# Single-residue changes in a minibinder against a Micrococcales helicase

The target was a helicase from Micrococcales.

Target sequence: MEDTGNGDSLSLRVGGLSREELLSALDSADVLRNAHAEVLFENAAFDDRTGQDVVIVERTVADLGLSGGAVLSEIFSAALKQGLLLCPPDMGPYLRLALQTQTAALDSLMSSGRAPRGAVTVASLPLSDDDEYPKGFYLRVVDGRLWLRGYRCDDQHVWSPEDRFAFRLPDSTGGNGDVVGRDSTTPGVEKP

Starting minibinder sequence: MSPAEYASRFRRLRDSGDWKALYYFLRDVARQGLFDVILSMGVTREELAFAFDDAIFNPNQRQ

Here is the predicted structure of the unmutated complex.
Amino acid sequence: MEDTGNGDSLSLRVGGLSREELLSALDSADVLRNAHAEVLFENAAFDDRTGQDVVIVERTVADLGLSGGAVLSEIFSAALKQGLLLCPPDMGPYLRLALQTQTAALDSLMSSGRAPRGAVTVASLPLSDDDEYPKGFYLRVVDGRLWLRGYRCDDQHVWSPEDRFAFRLPDSTGGNGDVVGRDSTTPGVEKP
Amino acid sequence: MSPAEYASRFRRLRDSGDWKALYYFLRDVARQGLFDVILSMGVTREELAFAFDDAIFNPNQRQ
Repeated sequence: MEDTGNGDSLSLRVGGLSREELLSALDSADVLRNAHAEVLFENAAFDDRTGQDVVIVERTVADLGLSGGAVLSEIFSAALKQGLLLCPPDMGPYLRLALQTQTAALDSLMSSGRAPRGAVTVASLPLSDDDEYPKGFYLRVVDGRLWLRGYRCDDQHVWSPEDRFAFRLPDSTGGNGDVVGRDSTTPGVEKP
Repeated sequence: MSPAEYASRFRRLRDSGDWKALYYFLRDVARQGLFDVILSMGVTREELAFAFDDAIFNPNQRQ
């Protein structure tokens, strides 16, 4: 993977580790977690060890054309209409590890009372309809310390135009698009 | 308001769970550039950051 710099797309491998291996990797990288993140790690989604290569981009709510803010379903709908994809449910930890060398641009509290700079919400479908269950992960850096956090809110929570989300780009599969990216969604045939 | 009063008010609002009041307090502190005042009274940056997050996510308000 080539270091593409900040602000563009990011290529990374998601999956492939057991829950225990993934938690150990986070601990070794000195990544802190809140209680909501611990609840998310208990989900069966972390029993799947299938690895895949993904490309991630970041968009603010305003970037998606939602300059007045929007609820989560509107944000995801707008992203999908623009050709972006949602992240798999296990993306947060892998993305946190891929970003562990990033430094906070400024102390997150210096962002004029808006969503802190460097905070990124992972755009994955909530694993539960229960508003008491965390809807997904978000990433923070505070005082140079890396955090993988879960967030919990109801469906009426209005995200600000400055809030940043990580989305997946469509796969650009190599010729052997076996299980994941080649023929699973397209009617095409193998082509020379 | 004194530095001590800002810190006391922050802690009181955080501990009360009045997320709406905490949000507006923190926003006003941010707009006035007064984070350093609260930090000087022993509140950590993590305490402020995560109180802000909690207030943002848990307003329980449909205005």

All structures were predicted, and all effects on binding were computed from them rather than measured.

(1) The F50W mutant was a much poorer predicted binder than the starting design. F50, in helix 4 of the binder, had rested against V142, W147 and R149 on the target's strands. With tryptophan there, the complex could not be modelled reliably, possibly because the larger indole did not fit the space occupied by the phenyl ring. The starting sequence remained the working design.

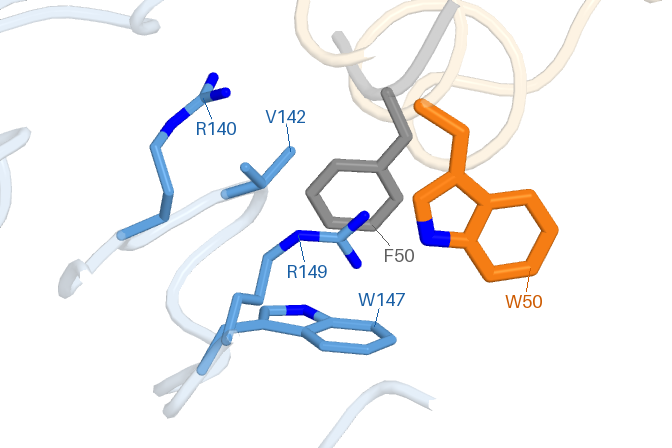
F50W laid onto the earlier design's pose, with the old side chain in gray, the new one in orange and target residues R140, V142, W147 and R149 in blue. Each close-up shows one of several predicted models, with close polar atoms joined by dashes; the text goes by what most predictions agree on, which may be fewer bonds.

(2) The A49P change was computed to be strongly unfavorable and was discarded. A49 of helix 4 had placed its methyl group against target V142, whereas the mutant had no well-defined binding mode. Proline lacks the amide hydrogen needed for helical hydrogen bonding, so it may have distorted the helix that supplied most of the contacts.

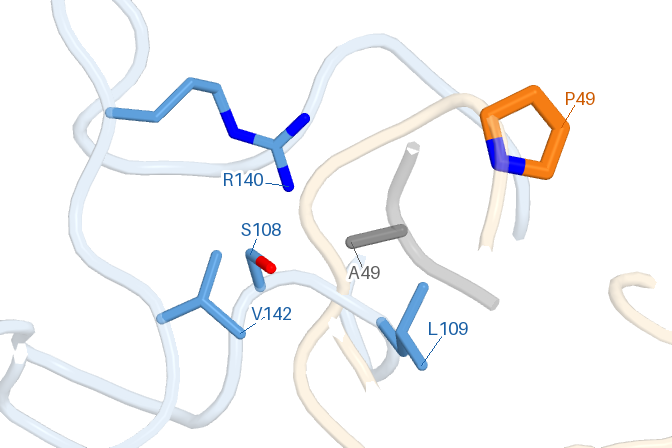
A49P superimposed on the earlier design's pose, near target S108, L109, R140 and V142.

(3) With N58W, predicted binding was reduced. N58 of helix 4 had only grazed target R152, yet tryptophan left the binder's placement uncertain. Losing so light a contact hardly explained the result, and the bulk of the new ring may have mattered more. Asparagine was retained.

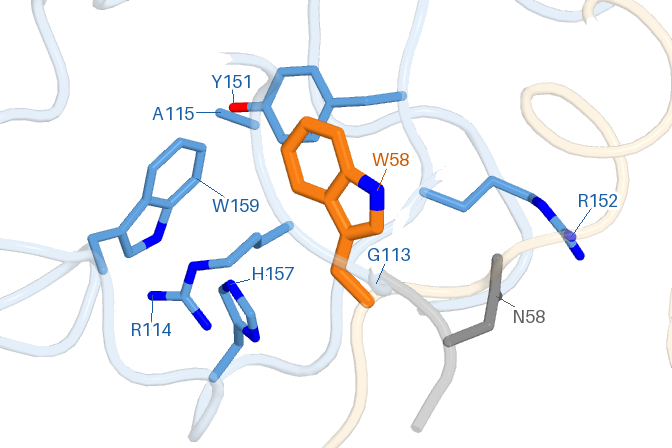
N58W with surrounding target residues, including R114, Y151, R152, H157 and W159.

(4) E46W was predicted to diminish binding greatly. In helix 4 of the working design, E46 formed a salt bridge with target R145, hydrogen-bonded to W147 and lay against V142 and W147. The mutant gave no dependable pose and was dropped. Tryptophan offered nonpolar surface but presumably could not replace the carboxylate's charge pairing and hydrogen bonding.

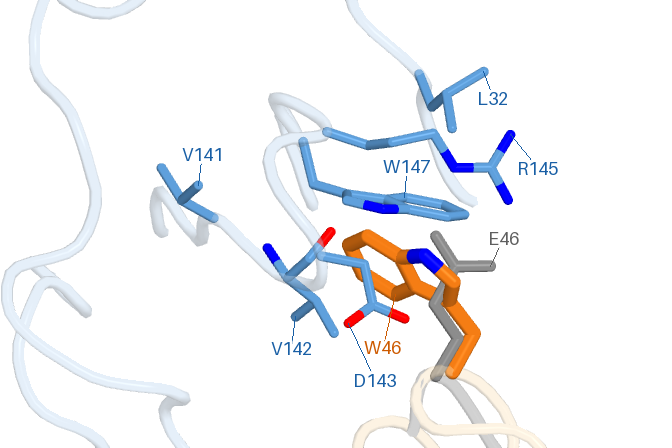
E46W laid onto the earlier design's pose, beside target residues including V142, D143, R145 and W147.

(5) Predicted affinity was far lower for F57S, which was not kept. F57 of helix 4 had nestled among target Y138, Y151, C153, H157 and W159, a largely aromatic patch well suited to a phenyl ring. The mutant could not be placed with confidence, probably because the small, polar serine left this patch uncovered.

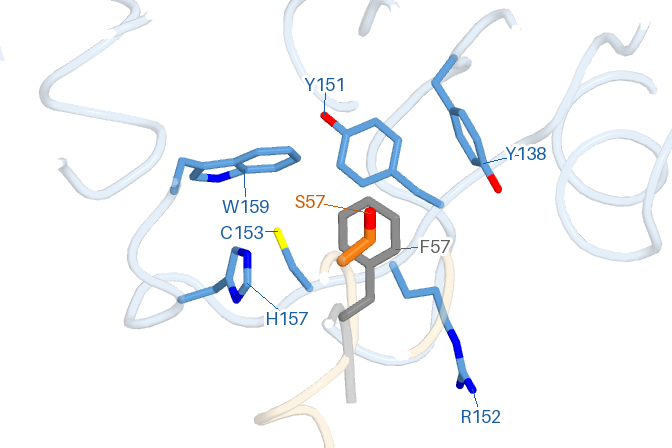
F57S among target Y138, Y151, R152, C153, H157 and W159.

(6) I56Y was predicted to boost binding greatly. I56 of helix 4 had engaged the target only through a backbone hydrogen bond to H157. Tyrosine preserved that bond, packed against target H157 and D163, and added hydrogen bonds to D163 and S160, including the S160 backbone. A ring tipped with a hydroxyl apparently suited this polar loop, reaching partners that isoleucine could not. Binder A49 lost its contact with target V142, but the gains seemed to outweigh this. The mutant became the working design.

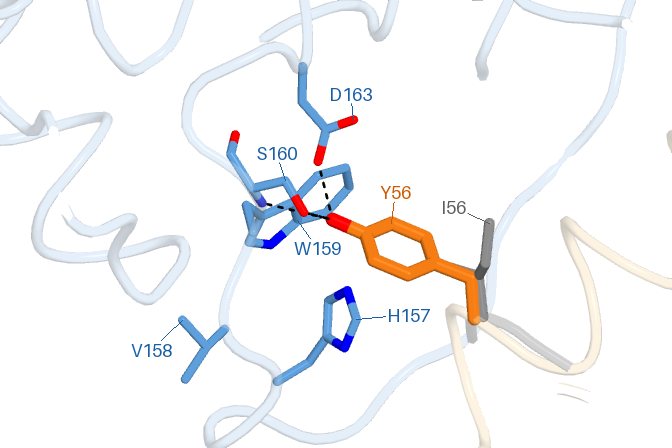
I56Y alongside target H157, V158, W159, S160 and D163.

(7) Against the new working design, D53Y was computed to be highly unfavorable. D53 of helix 4 had made a salt bridge with target R140 and had both touched and hydrogen-bonded to Y138. Tyrosine removed the negative charge and added bulk, either of which might explain why no convincing complex emerged. Aspartate stayed in place.

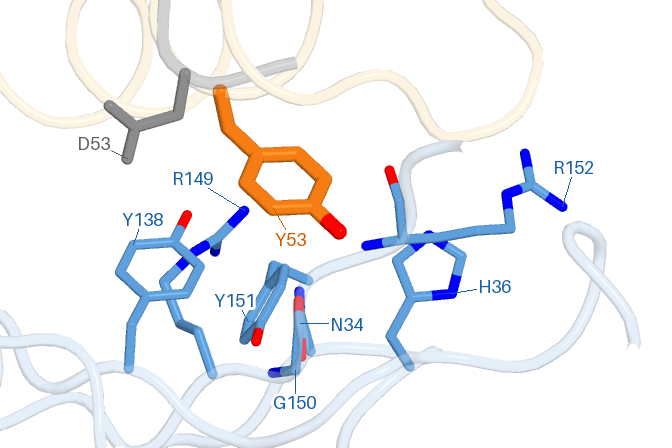
D53Y overlaid on the earlier design's pose, with target residues including Y138, R149, Y151 and R152.

(8) R27Q left predicted binding essentially unchanged. R27, in helix 2 of the binder, had no persistent contact with the target, and glutamine merely brushed target G113. The positive charge therefore appeared to contribute little to the interface. The change was not carried forward.

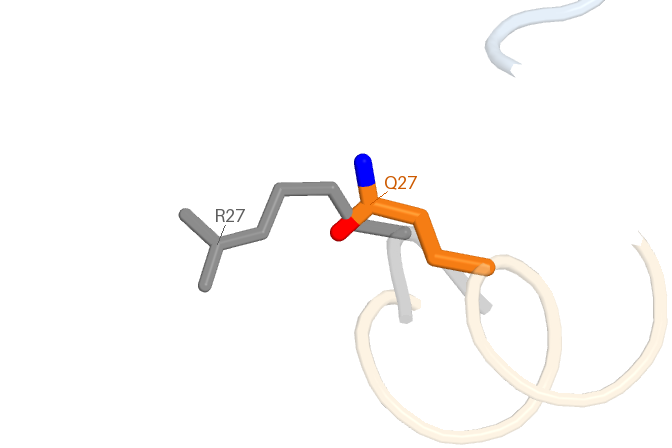
R27Q on the binder, with no target residue near enough to be drawn.

(9) The D36E change was computed to be roughly neutral. It lengthened an acidic side chain in helix 3 by one methylene group, but neither residue engaged the target consistently, which probably accounted for the lack of effect. The working design kept D36.

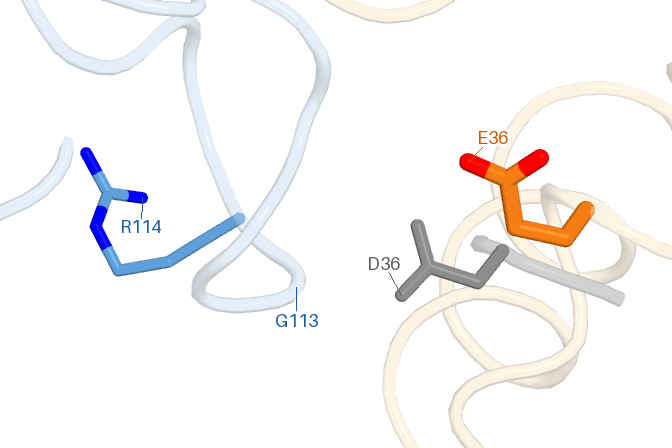
D36E shown with target G113 and R114.

(10) Predicted binding was sharply reduced by F57G, and the mutant was set aside. Glycine removed the ring that had contacted target Y138, Y151, C153, H157 and W159, and the binding mode became uncertain. Its flexibility may also have loosened helix 4, but the similar outcome with serine pointed to lost aromatic packing as the common cause.

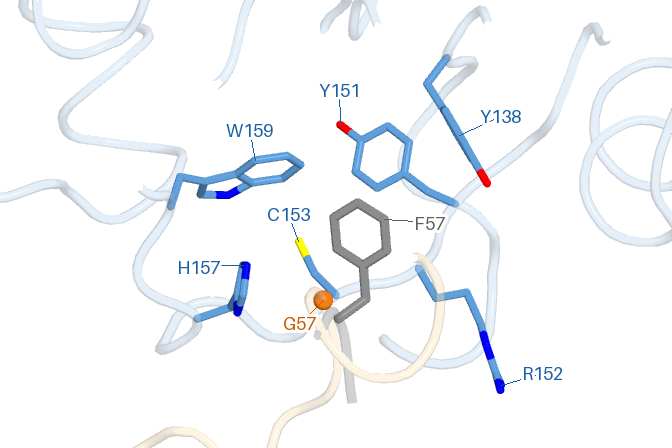
F57G surrounded by target Y138, Y151, R152, C153, H157 and W159.

(11) Y56M gave a far poorer predicted binder. Y56 had lain against target H157 and D163 while hydrogen-bonding to H157, S160 and D163, but the methionine mutant had no reliable pose. Like the original isoleucine, methionine is hydrophobic and has neither a ring nor a hydroxyl, suggesting that nonpolar bulk alone was insufficient at this loop. Tyrosine was retained.

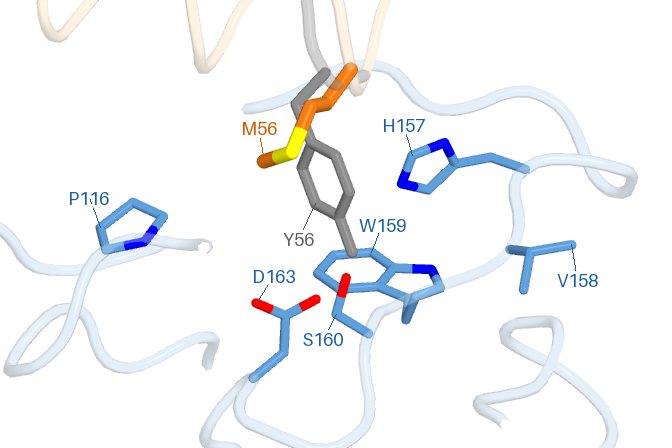
Y56M next to target P116, H157, V158, W159, S160 and D163.

(12) For F50L, predicted affinity was lower. In the working design, F50 contacted target R140, V142, W147 and R149. Leucine reached only W147 and R149, and the binder shifted on the target. The smaller aliphatic side chain seemed unable to span the strand surface as the flat ring had, and the change was not adopted.

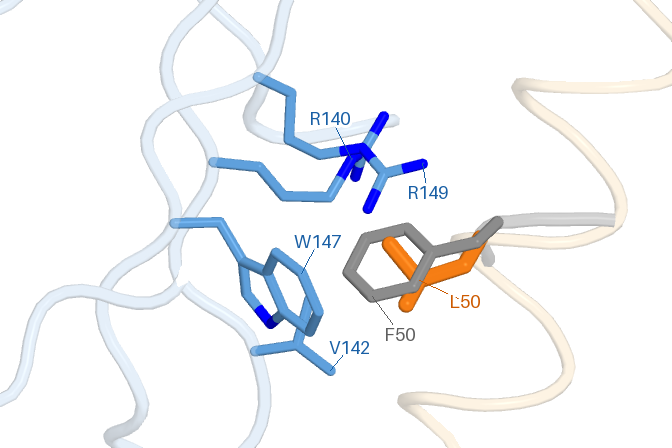
F50L facing target R140, V142, W147 and R149.

(13) Predicted binding was improved by P59R. P59, in the loop after helix 4, had made no lasting contact with the target, whereas arginine hydrogen-bonded to the backbone of target V158. Binder Q61 also gained a hydrogen bond to target R152. Arginine is a long-reaching hydrogen-bond donor, and removing proline may have let the loop settle differently, although this mutant could not separate the two effects. It became the working design, carrying both I56Y and P59R.

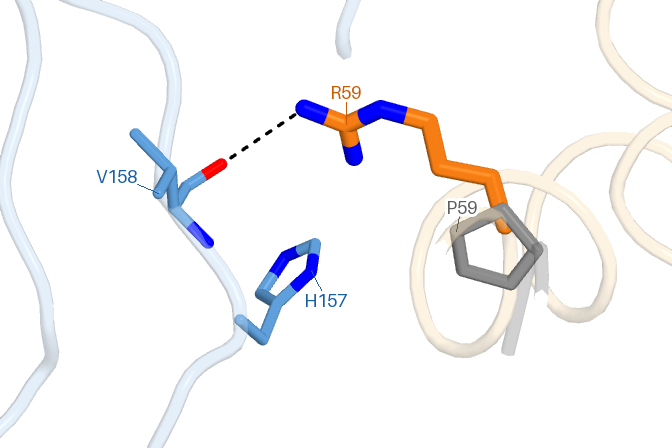
P59R beside target H157 and V158.

(14) The Q61M change was computed to be very unfavorable and was rejected. In the binder's C-terminal loop, methionine exchanged the hydrogen bond to target R152 for packing against D131, R152, C153 and D154. Elsewhere, binder D54 gained a salt bridge with target R149. A nonpolar side chain may have been ill suited to such charged surroundings, but the contacts did not readily explain the size of the loss.

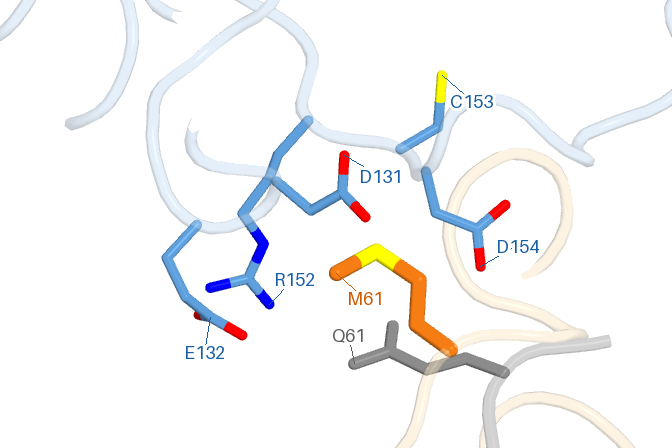
Q61M near target D131, E132, R152, C153 and D154.

(15) F50I was predicted to diminish binding. Like leucine, isoleucine maintained contact with target W147 and R149 but lost R140 and V142. New packing between binder D53 and target R140, and a salt bridge between binder D54 and target R149, apparently did not compensate. Together with the leucine and tryptophan mutants, this suggested that the site suited both the size and the shape of phenylalanine, which was kept.

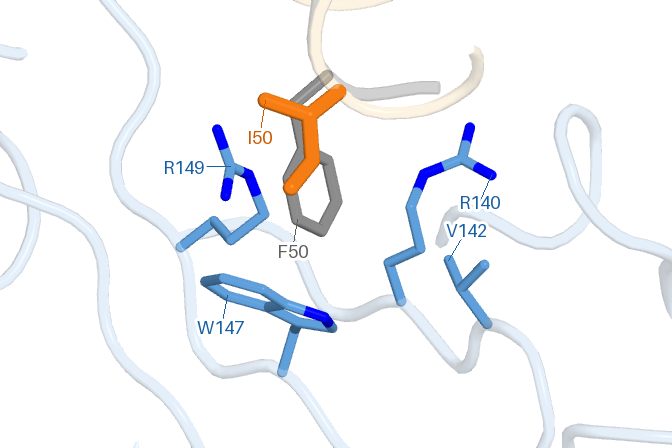
F50I against target R140, V142, W147 and R149.

The best design overall was mutant 13, which combined I56Y with P59R. Its predicted affinity was far higher than that of the starting design, and its interface was modelled with confidence.

Final minibinder sequence: MSPAEYASRFRRLRDSGDWKALYYFLRDVARQGLFDVILSMGVTREELAFAFDDAYFNRNQRQ

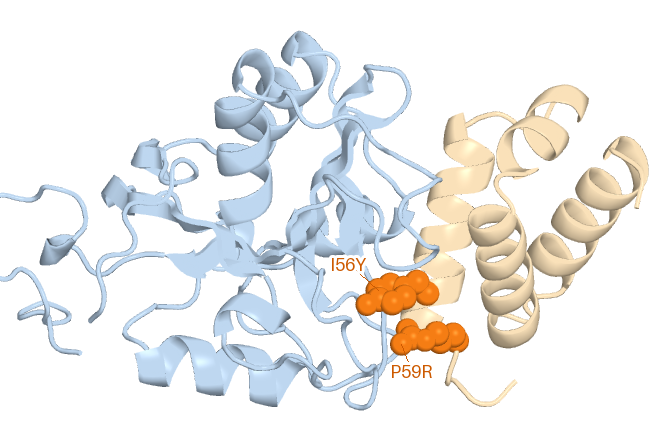
The whole final complex, with the target in pale blue, the binder in pale orange and the side chains changed by I56Y and P59R as orange spheres.

The predictions favored an interface carried mainly by binder helix 4, with aromatic and acidic side chains matched to distinct parts of the target. Phenylalanine was preferred at position 50, across target R140, V142, W147 and R149, and at position 57, against Y138, Y151, H157 and W159. Position 56 favored tyrosine, which combined packing with hydrogen bonds to target S160 and D163. The acidic E46 and D53 paired with target R145 and R140, respectively, although each was compared only with a large aromatic replacement.

Toward the binder's C-terminus, the predictions favored polar side chains capable of hydrogen bonding, with N58 and Q61 engaging target R152, and R59 the backbone of V158. The small A49 lay against target V142 in the final model. Binder R45 formed a salt bridge with target D143, and binder F35 contacted target M110, but neither position was varied.

The predictions argued against proline at binder position 49, bulky aromatics at 46, 53 or 58, very small residues at 57, and methionine at 56 or 61. At position 50, both a larger ring and smaller aliphatic side chains were disfavored. The changes tried at positions 27 and 36, which had little or no contact with the target, offered no computed benefit.